# Nanobody design against Halococcus ribonuclease VapC

Target sequence, from the Halococcus ribonuclease VapC: MICIDSNVWIYYLDATTPEHDRVRAPMRSALAERSVFVNAVVPLEVTHYLTKRRTGDESFVERFIGLETLTVEALDLNAVRRAHELLTEHPHLGIGGRDASLVAAMERRGVDDLWTHDTGLKRLGERLEWLVVTDPVEDS

Starting nanobody, numbered sequentially along the chain: QVQLVESGGGLVQAEGSLRLSCLVSGDIPSSYYWGWYRQAPGKQREFVARIKGDGTIMYADSVRGRFTISKDNSKKTLYLQMGSLQPEDTAVYYCRLTRLGSYWGQGTQVTVSS

The two are predicted to dock like this:
Amino acid sequence: MICIDSNVWIYYLDATTPEHDRVRAPMRSALAERSVFVNAVVPLEVTHYLTKRRTGDESFVERFIGLETLTVEALDLNAVRRAHELLTEHPHLGIGGRDASLVAAMERRGVDDLWTHDTGLKRLGERLEWLVVTDPVEDS
Amino acid sequence: QVQLVESGGGLVQAEGSLRLSCLVSGDIPSSYYWGWYRQAPGKQREFVARIKGDGTIMYADSVRGRFTISKDNSKKTLYLQMGSLQPEDTAVYYCRLTRLGSYWGQGTQVTVSS
């Protein structure tokens, strides 16, 4: 099971982004071969982006939400408390509350693979022994 | 195809030693991380040790000072030297190669008797 951050989703789904060609092949393979995990923040961010960029084209949003291999973890108060602990334990990495909430959800469900282009999350992956962070923009 | 095959598991008494091996077949980019994980009965799979693409080595706190990870690039083999083994180290041990791809071995059983 793999966690895919919003920036990687956006680069994959929006062919106008400079990063699109870098993530296209790895994303296609991951979606064909692996179960995908996110917390509710990721689809909220992705659908917000697509709505602004693709006004009136709901087919992209519907295809994203309707992915059968997509597991969406709710953002509950326990996840918020764990996210707060992560932010406190790891100051100055450049991670925000949404980043910590995603990692908290991964930790809770035993998901250790994260794909992201975010520098703060890449640094967090150097601090958390269980967390494997891959940047498909750089590593492709 | 990338394939990973672990060996070297078995039954050992507490304070004993084992050396695990993982033979890798196929082509793996040098940027890949090479690591060991373990899963005890009824528990989640947990990280044990890793060699990153730049050669940086990481250990879980529970094994630091007792276990040593290494690799031989010419033999395409990852090793885990386990010393001062305790019953709590009883688990199935998996080797893993990861970056864009994620490849797991079938696992090898390590049982530490008291």
């Amino acid at each position: 099971m793999i966690c895919i951050d919003s920036n990687v989703w956006i680069y994959y789904l929006d062919a106008t982004t400079p990063e699109h060609d870098r993530v296209r092949a790895p994303m296609r393979s991951a979606l064909a071969e692996r179960s995908v995990f996110v917390n509710a923040v990721v689809p909220l961010e992705v659908t917000h982006y697509l709505t602004k960029r693709r006004t009136g084209d709901e087919s992209f949003v519907e295809r994203f939400i309707g992915l059968e291999t997509l597991t969406v973890e709710a953002l509950d108060l326990n996840a918020v408390r764990r996210a707060h602990e992560l932010l406190t334990e790891h100051p100055h990495l450049g991670i925000g509350g949404r980043d910590a909430s995603l990692v908290a959800a991964m930790e809770r469900r035993g998901v250790d693979d994260l794909w992201t282009h975010d520098t703060g999350l890449k640094r967090l992956g150097e601090r958390l022994e269980w967390l494997v962070v891959t940047d498909p923009v750089e590593d492709s | 195809q990338v394939q990973l095959v672990e060996s070297g598991g078995g039954l050992v008494q507490a304070e004993g030693s084992l050396r695990l091996s993982c033979l890798v077949s196929g082509d793996i980019p040098s940027s890949y991380y090479w690591g060991w994980y373990r899963q005890a009965p009824g528990k989640q799979r947990e990280f044990v040790a890793r060699i990153k693409g730049d050669g940086t080595i990481m250990y879980a706190d529970s094994v630091r000072g007792r276990f040593t990870i290494s690799k031989d690039n010419s033999k395409k083999t990852l090793y885990l030297q386990m010393g001062s083994l305790q019953p709590e180290d009883t688990a199935v041990y998996y080797c893993r190669l990861t970056r864009l791809g994620s490849y797991w071995g079938q696992g090898t059983q390590v049982t530490v008797s008291s």

All structures and binding outcomes here are computed predictions, not measurements.

Trial 1. The nanobody receives histidine in place of Arg50 in CDR2, and leucine in place of Arg99 and lysine in place of Ser102 in CDR3. The calculation strongly disfavors the combination. In the starting design, Arg50 hydrogen-bonds to the backbone of target Glu129, while Arg99 hydrogen-bonds to target Val133 and Thr134 and forms a salt bridge with Asp139. The variant cannot be placed reliably, and no single substitution can be blamed.

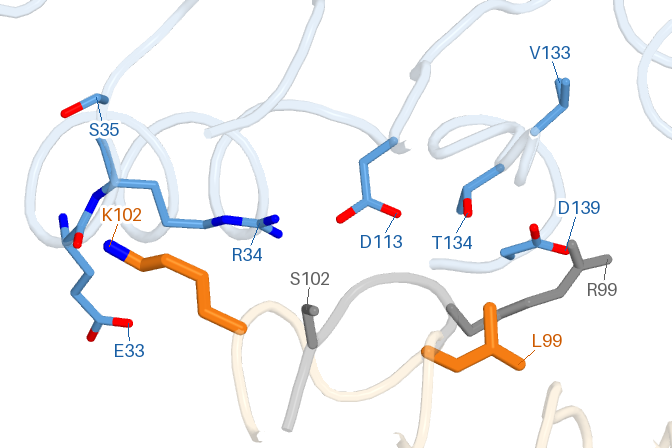
Leucine at 99 and lysine at 102 overlaid on the parent pose near target Arg34, Asp113 and Asp139, with old side chains gray, new ones orange and target residues blue. Only one of the repeated predictions is pictured each time, with dashes for its possible hydrogen bonds; only those that persist from model to model count as bonds in the text.

Trial 2. Lysine in place of Ser102, alone, is predicted to be very harmful. The serine only grazes target Arg34 and Asp113, and with lysine no dependable binding mode emerges. A long, positive side chain may be repelled by target Arg34, which already lies near the nanobody's Arg96.

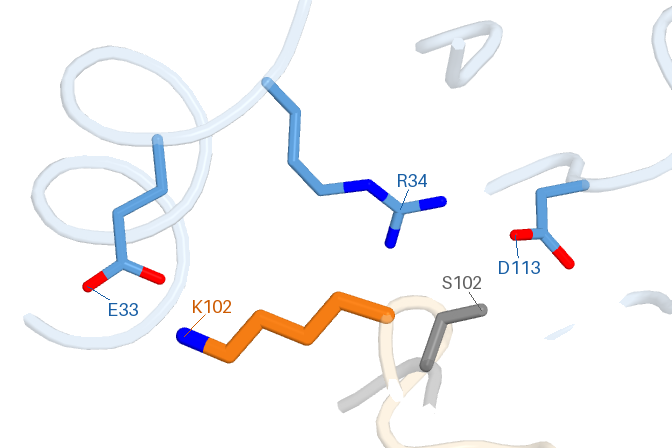
Lysine in place of Ser102, overlaid on the parent pose beside target Glu33, Arg34 and Asp113.

Trial 3. With isoleucine in place of Tyr33 in CDR1, and asparagine in place of Arg96 and valine in place of Arg99 in CDR3, predicted affinity decreases sharply. Tyr33 rests against target Val132, and Arg96 forms salt bridges with target Asp112 and Asp113. The variant's pose is uncertain, but losing both arginines plausibly costs much of CDR3's attraction to the target's aspartates.

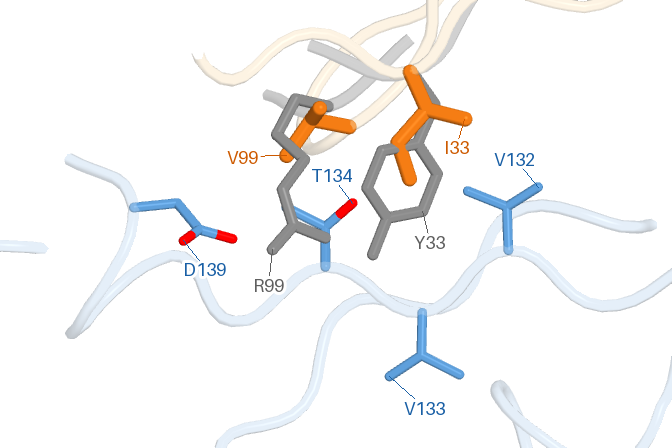
Valine at 99 and isoleucine at 33, overlaid on the parent pose near target Val132, Val133 and Asp139.

Trial 4. Valine in place of Thr98 in CDR3 is predicted to destabilize the complex. The threonine lies against target Val132, a hydrophobic neighbor that should also suit the similarly sized valine, yet the variant has no reliable placement. The hydroxyl may matter, though the contacts do not show how.

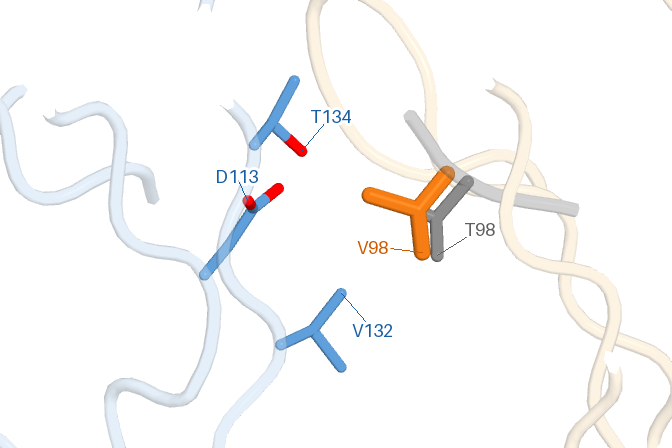
Valine in place of Thr98, with target Asp113, Val132 and Thr134.

Trial 5. Arginine in place of Leu100 in CDR3 is strongly disfavored by the calculation. The leucine nestles among target Trp115, Thr134, Pro136, Asp139 and Ser140, whereas the variant's position is unresolved. The tryptophan and proline rings probably suit a compact nonpolar side chain better than a long charged one, despite the nearby aspartate.

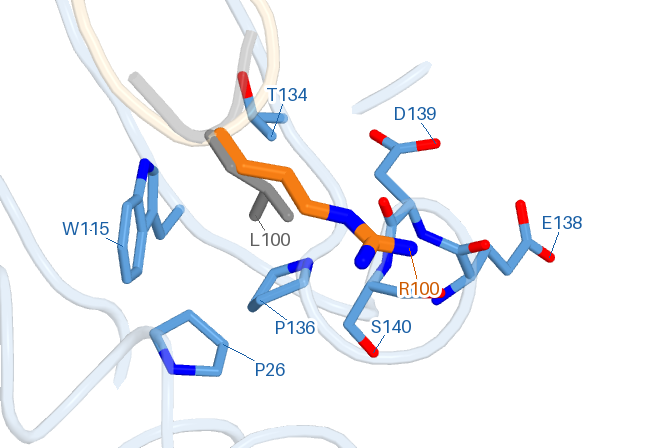
Arginine in place of Leu100, overlaid on the parent pose among target Trp115, Pro136 and Asp139.

Trial 6. Asparagine in place of Ser102 is predicted to be helpful. Where serine brushes target Arg34 and Asp113, asparagine settles against Arg34, and the nanobody's Arg99 gains packing with target Thr134. A neutral amide may supply extra reach without lysine's charge. This variant becomes the parent sequence, on which further substitutions are made.

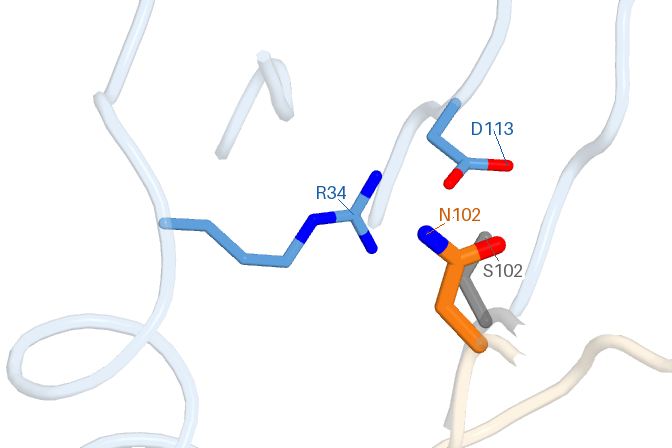
Asparagine in place of Ser102, with target Arg34 and Asp113.

Trial 7. With glycine in place of Arg99, the modelled interface improves. The hydrogen bonds from this position to target Val133 and Thr134 disappear, as does the salt bridge to Asp139, and glycine only skims target Trp115 and Thr134. However, the nanobody's Tyr33 now hydrogen-bonds to the backbone of target Val133, and its Thr98 regains packing against target Val132. Glycine's flexibility may let these residues seat better. The substitution joins the parent sequence.

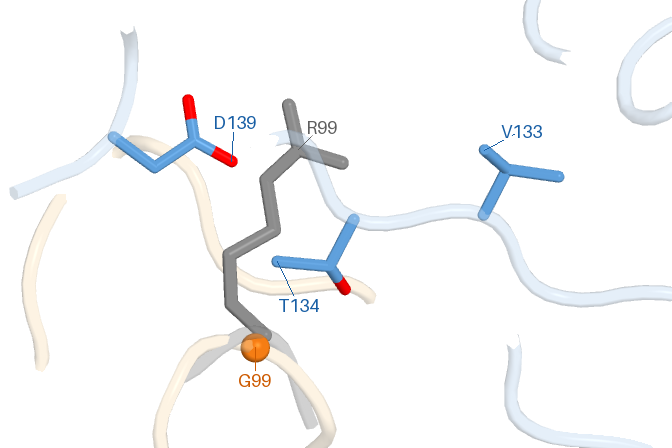
Glycine in place of Arg99, with target Val133, Thr134 and Asp139.

Trial 8. Histidine in place of Tyr59 in CDR2, histidine in place of Gly99 and asparagine in place of Leu100 are together predicted to destabilize the complex greatly. Tyr59 hardly reaches target Glu129, but Leu100 fits against a target patch that includes Pro26, Trp115 and Pro136. No trustworthy pose results. A polar group on that patch or a stiffer CDR3 could be responsible, but the effects cannot be separated.

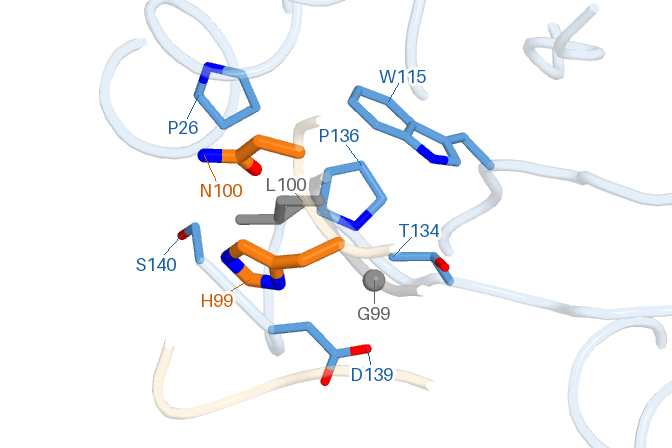
Asparagine at 100 and histidine at 99, with target Pro26, Trp115, Thr134 and Pro136.

Trial 9. This variant has threonine in place of Tyr33, alanine in place of Arg50 and serine in place of Arg96. Predicted affinity decreases steeply. In the parent sequence, Tyr33 hydrogen-bonds to the target backbone at Val133, Arg50 does so at Glu129 and Leu131, and Arg96 pairs with target Asp112 and Asp113. The shorter replacements probably cannot reach these partners, although the model is too uncertain to show their contacts.

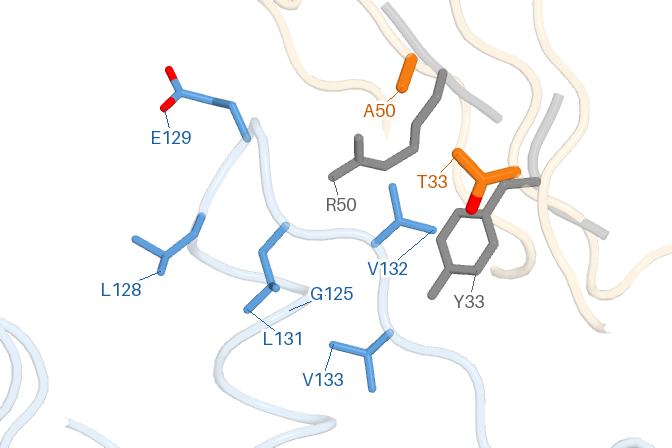
Alanine at 50 and threonine at 33, with target Glu129, Leu131, Val132 and Val133.

Trial 10. Alanine in place of Met58 in CDR2 is predicted to be harmful. Methionine lies against target Glu126 and Glu129, while alanine keeps no consistent contact. Even glutamates offer nonpolar carbon atoms for packing, and covering them appears to take a longer side chain.

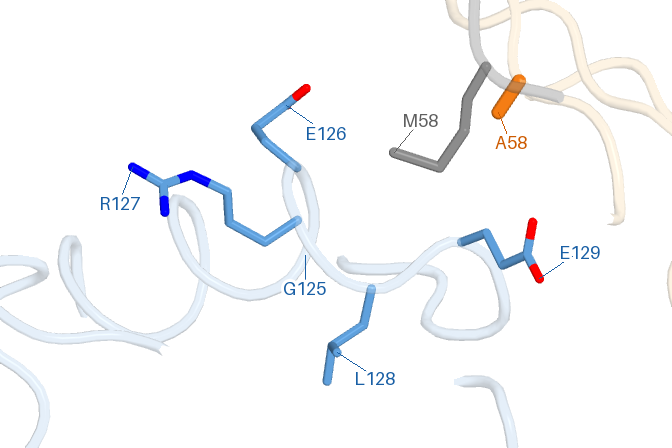
Alanine in place of Met58, with target Gly125 through Glu129.

Trial 11. With serine in place of Tyr33, valine in place of Arg50 and threonine in place of Gly99, the modelled interface deteriorates badly. No clear binding arrangement remains. Two side chains that hydrogen-bond to the target backbone are removed and a branched residue replaces the flexible glycine, any of which might contribute.

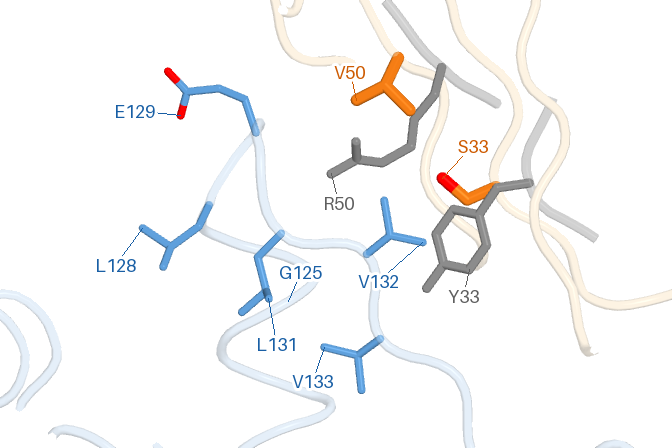
Valine at 50 and serine at 33, with target Glu129, Leu131, Val132 and Val133.

Trial 12. Histidine in place of Tyr33 accompanies two CDR2 substitutions, asparagine in place of Lys52 and lysine in place of Thr56. The set is predicted to stabilize the complex. His33 preserves tyrosine's packing against target Val132 and its hydrogen bond to Val133, while position 52 trades a faint contact with target Glu126 for one with Gly125. Unlike threonine, Lys56 rests on target Glu126, where its charge may offset the new proximity of the nanobody's Asp54. Nanobody Ser31 and Met58 also gain packing against target Asp139 and Arg127, respectively. All three substitutions enter the parent sequence, their separate contributions unknown.

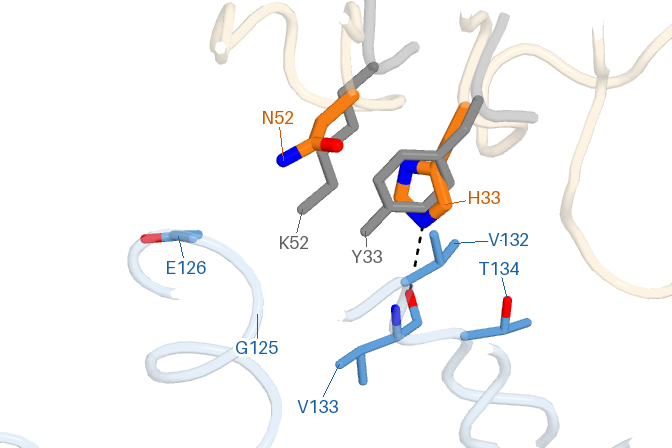
Histidine at 33 and asparagine at 52, with target Gly125, Glu126, Val132 and Val133.

Trial 13. Alanine in place of Gly99 is predicted to be very harmful. Alanine gains a backbone hydrogen bond to target Thr134, so the contacts alone do not explain the result. Arg99 makes that bond too and also fares worse than glycine, suggesting that the loop benefits from a shape most accessible without a side chain.

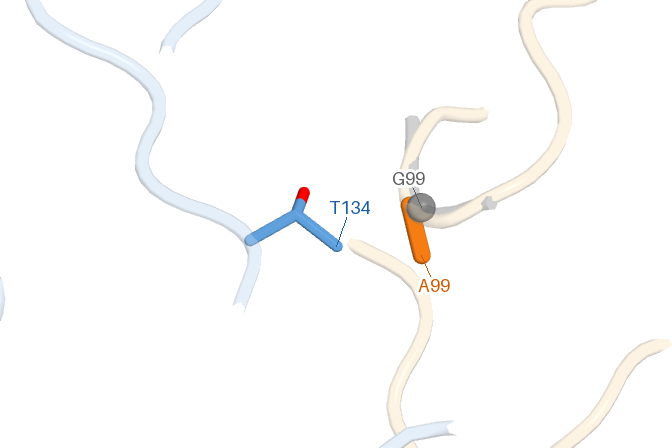
Alanine in place of Gly99, with target Thr134.

Trial 14. With tyrosine in place of Arg50, predicted affinity decreases greatly. Arginine hydrogen-bonds to the backbone of target Glu129 and Leu131 and leans on Val132, whereas tyrosine bonds to the backbone of target Gly125 instead. A rigid ring with one hydroxyl probably cannot bridge backbone carbonyls as arginine's guanidinium group can.

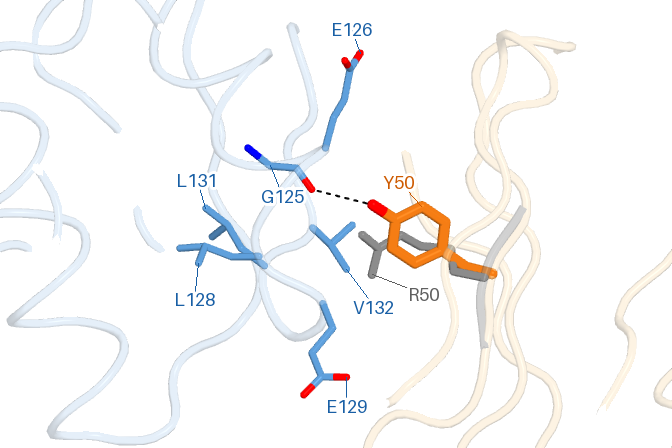
Tyrosine in place of Arg50, with target Gly125, Glu129, Leu131 and Val132.

Trial 15. Lysine in place of Asn52, phenylalanine in place of Leu100 and serine in place of Asn102 are, as a set, strongly disfavored by the calculation. Phenylalanine occupies leucine's patch and adds a backbone hydrogen bond to target Arg34, but Ser102 gives up the packing against that residue, and Lys52 scarcely meets target Glu126. Nanobody Arg50 also loses its hold on target Leu131 and Val132, and Ser31 its packing against target Asp139. The larger ring may shift the nanobody, though the two reversions could also be responsible.

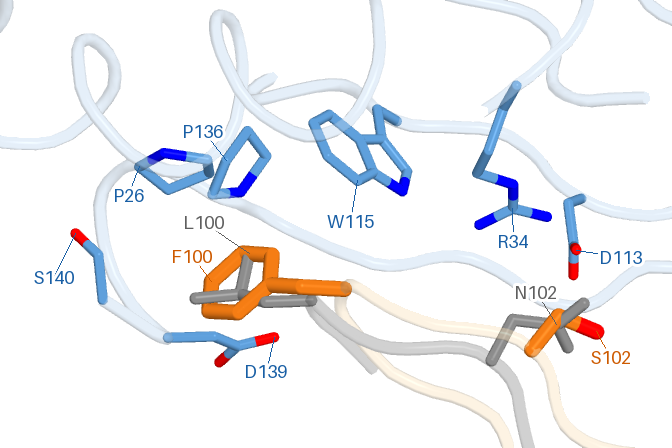
Phenylalanine at 100 and serine at 102, with target Arg34, Asp113, Trp115 and Pro136.

The best design comes from trial 12 and carries His33, Asn52, Lys56, Gly99 and Asn102. The calculation favors it over the starting nanobody by a wide margin, and its interface is predicted with confidence.

Final sequence: QVQLVESGGGLVQAEGSLRLSCLVSGDIPSSYHWGWYRQAPGKQREFVARINGDGKIMYADSVRGRFTISKDNSKKTLYLQMGSLQPEDTAVYYCRLTGLGNYWGQGTQVTVSS

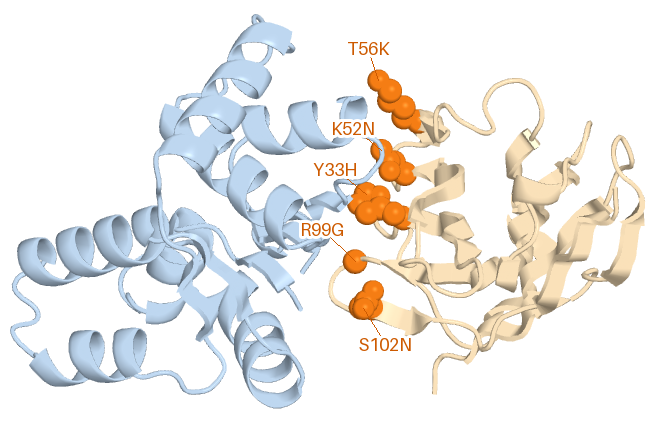
The final complex, with the target pale blue, the nanobody pale orange and side chains that differ from the start as orange spheres.

Against this target, the predictions favor a binder that grips the backbone from target Glu129 to Val133, using arginine at 50 and, at 33, a hydrogen-bonding ring such as histidine or tyrosine. In CDR3 they favor Leu100 on the target's nonpolar Pro26, Trp115 and Pro136, Thr98 against target Val132, glycine at 99, and neutral Asn102 beside target Arg34. In CDR2 they favor the long Met58 across target Glu126 to Glu129. The best model also pairs Arg96 with target Asp112 and Asp113 and sets Lys56 on target Glu126, though neither position is tested alone. The predictions argue against positive charge at 100 or 102, valine at 98, tyrosine at 50, trimming 58 to alanine, and even a methyl side chain at 99.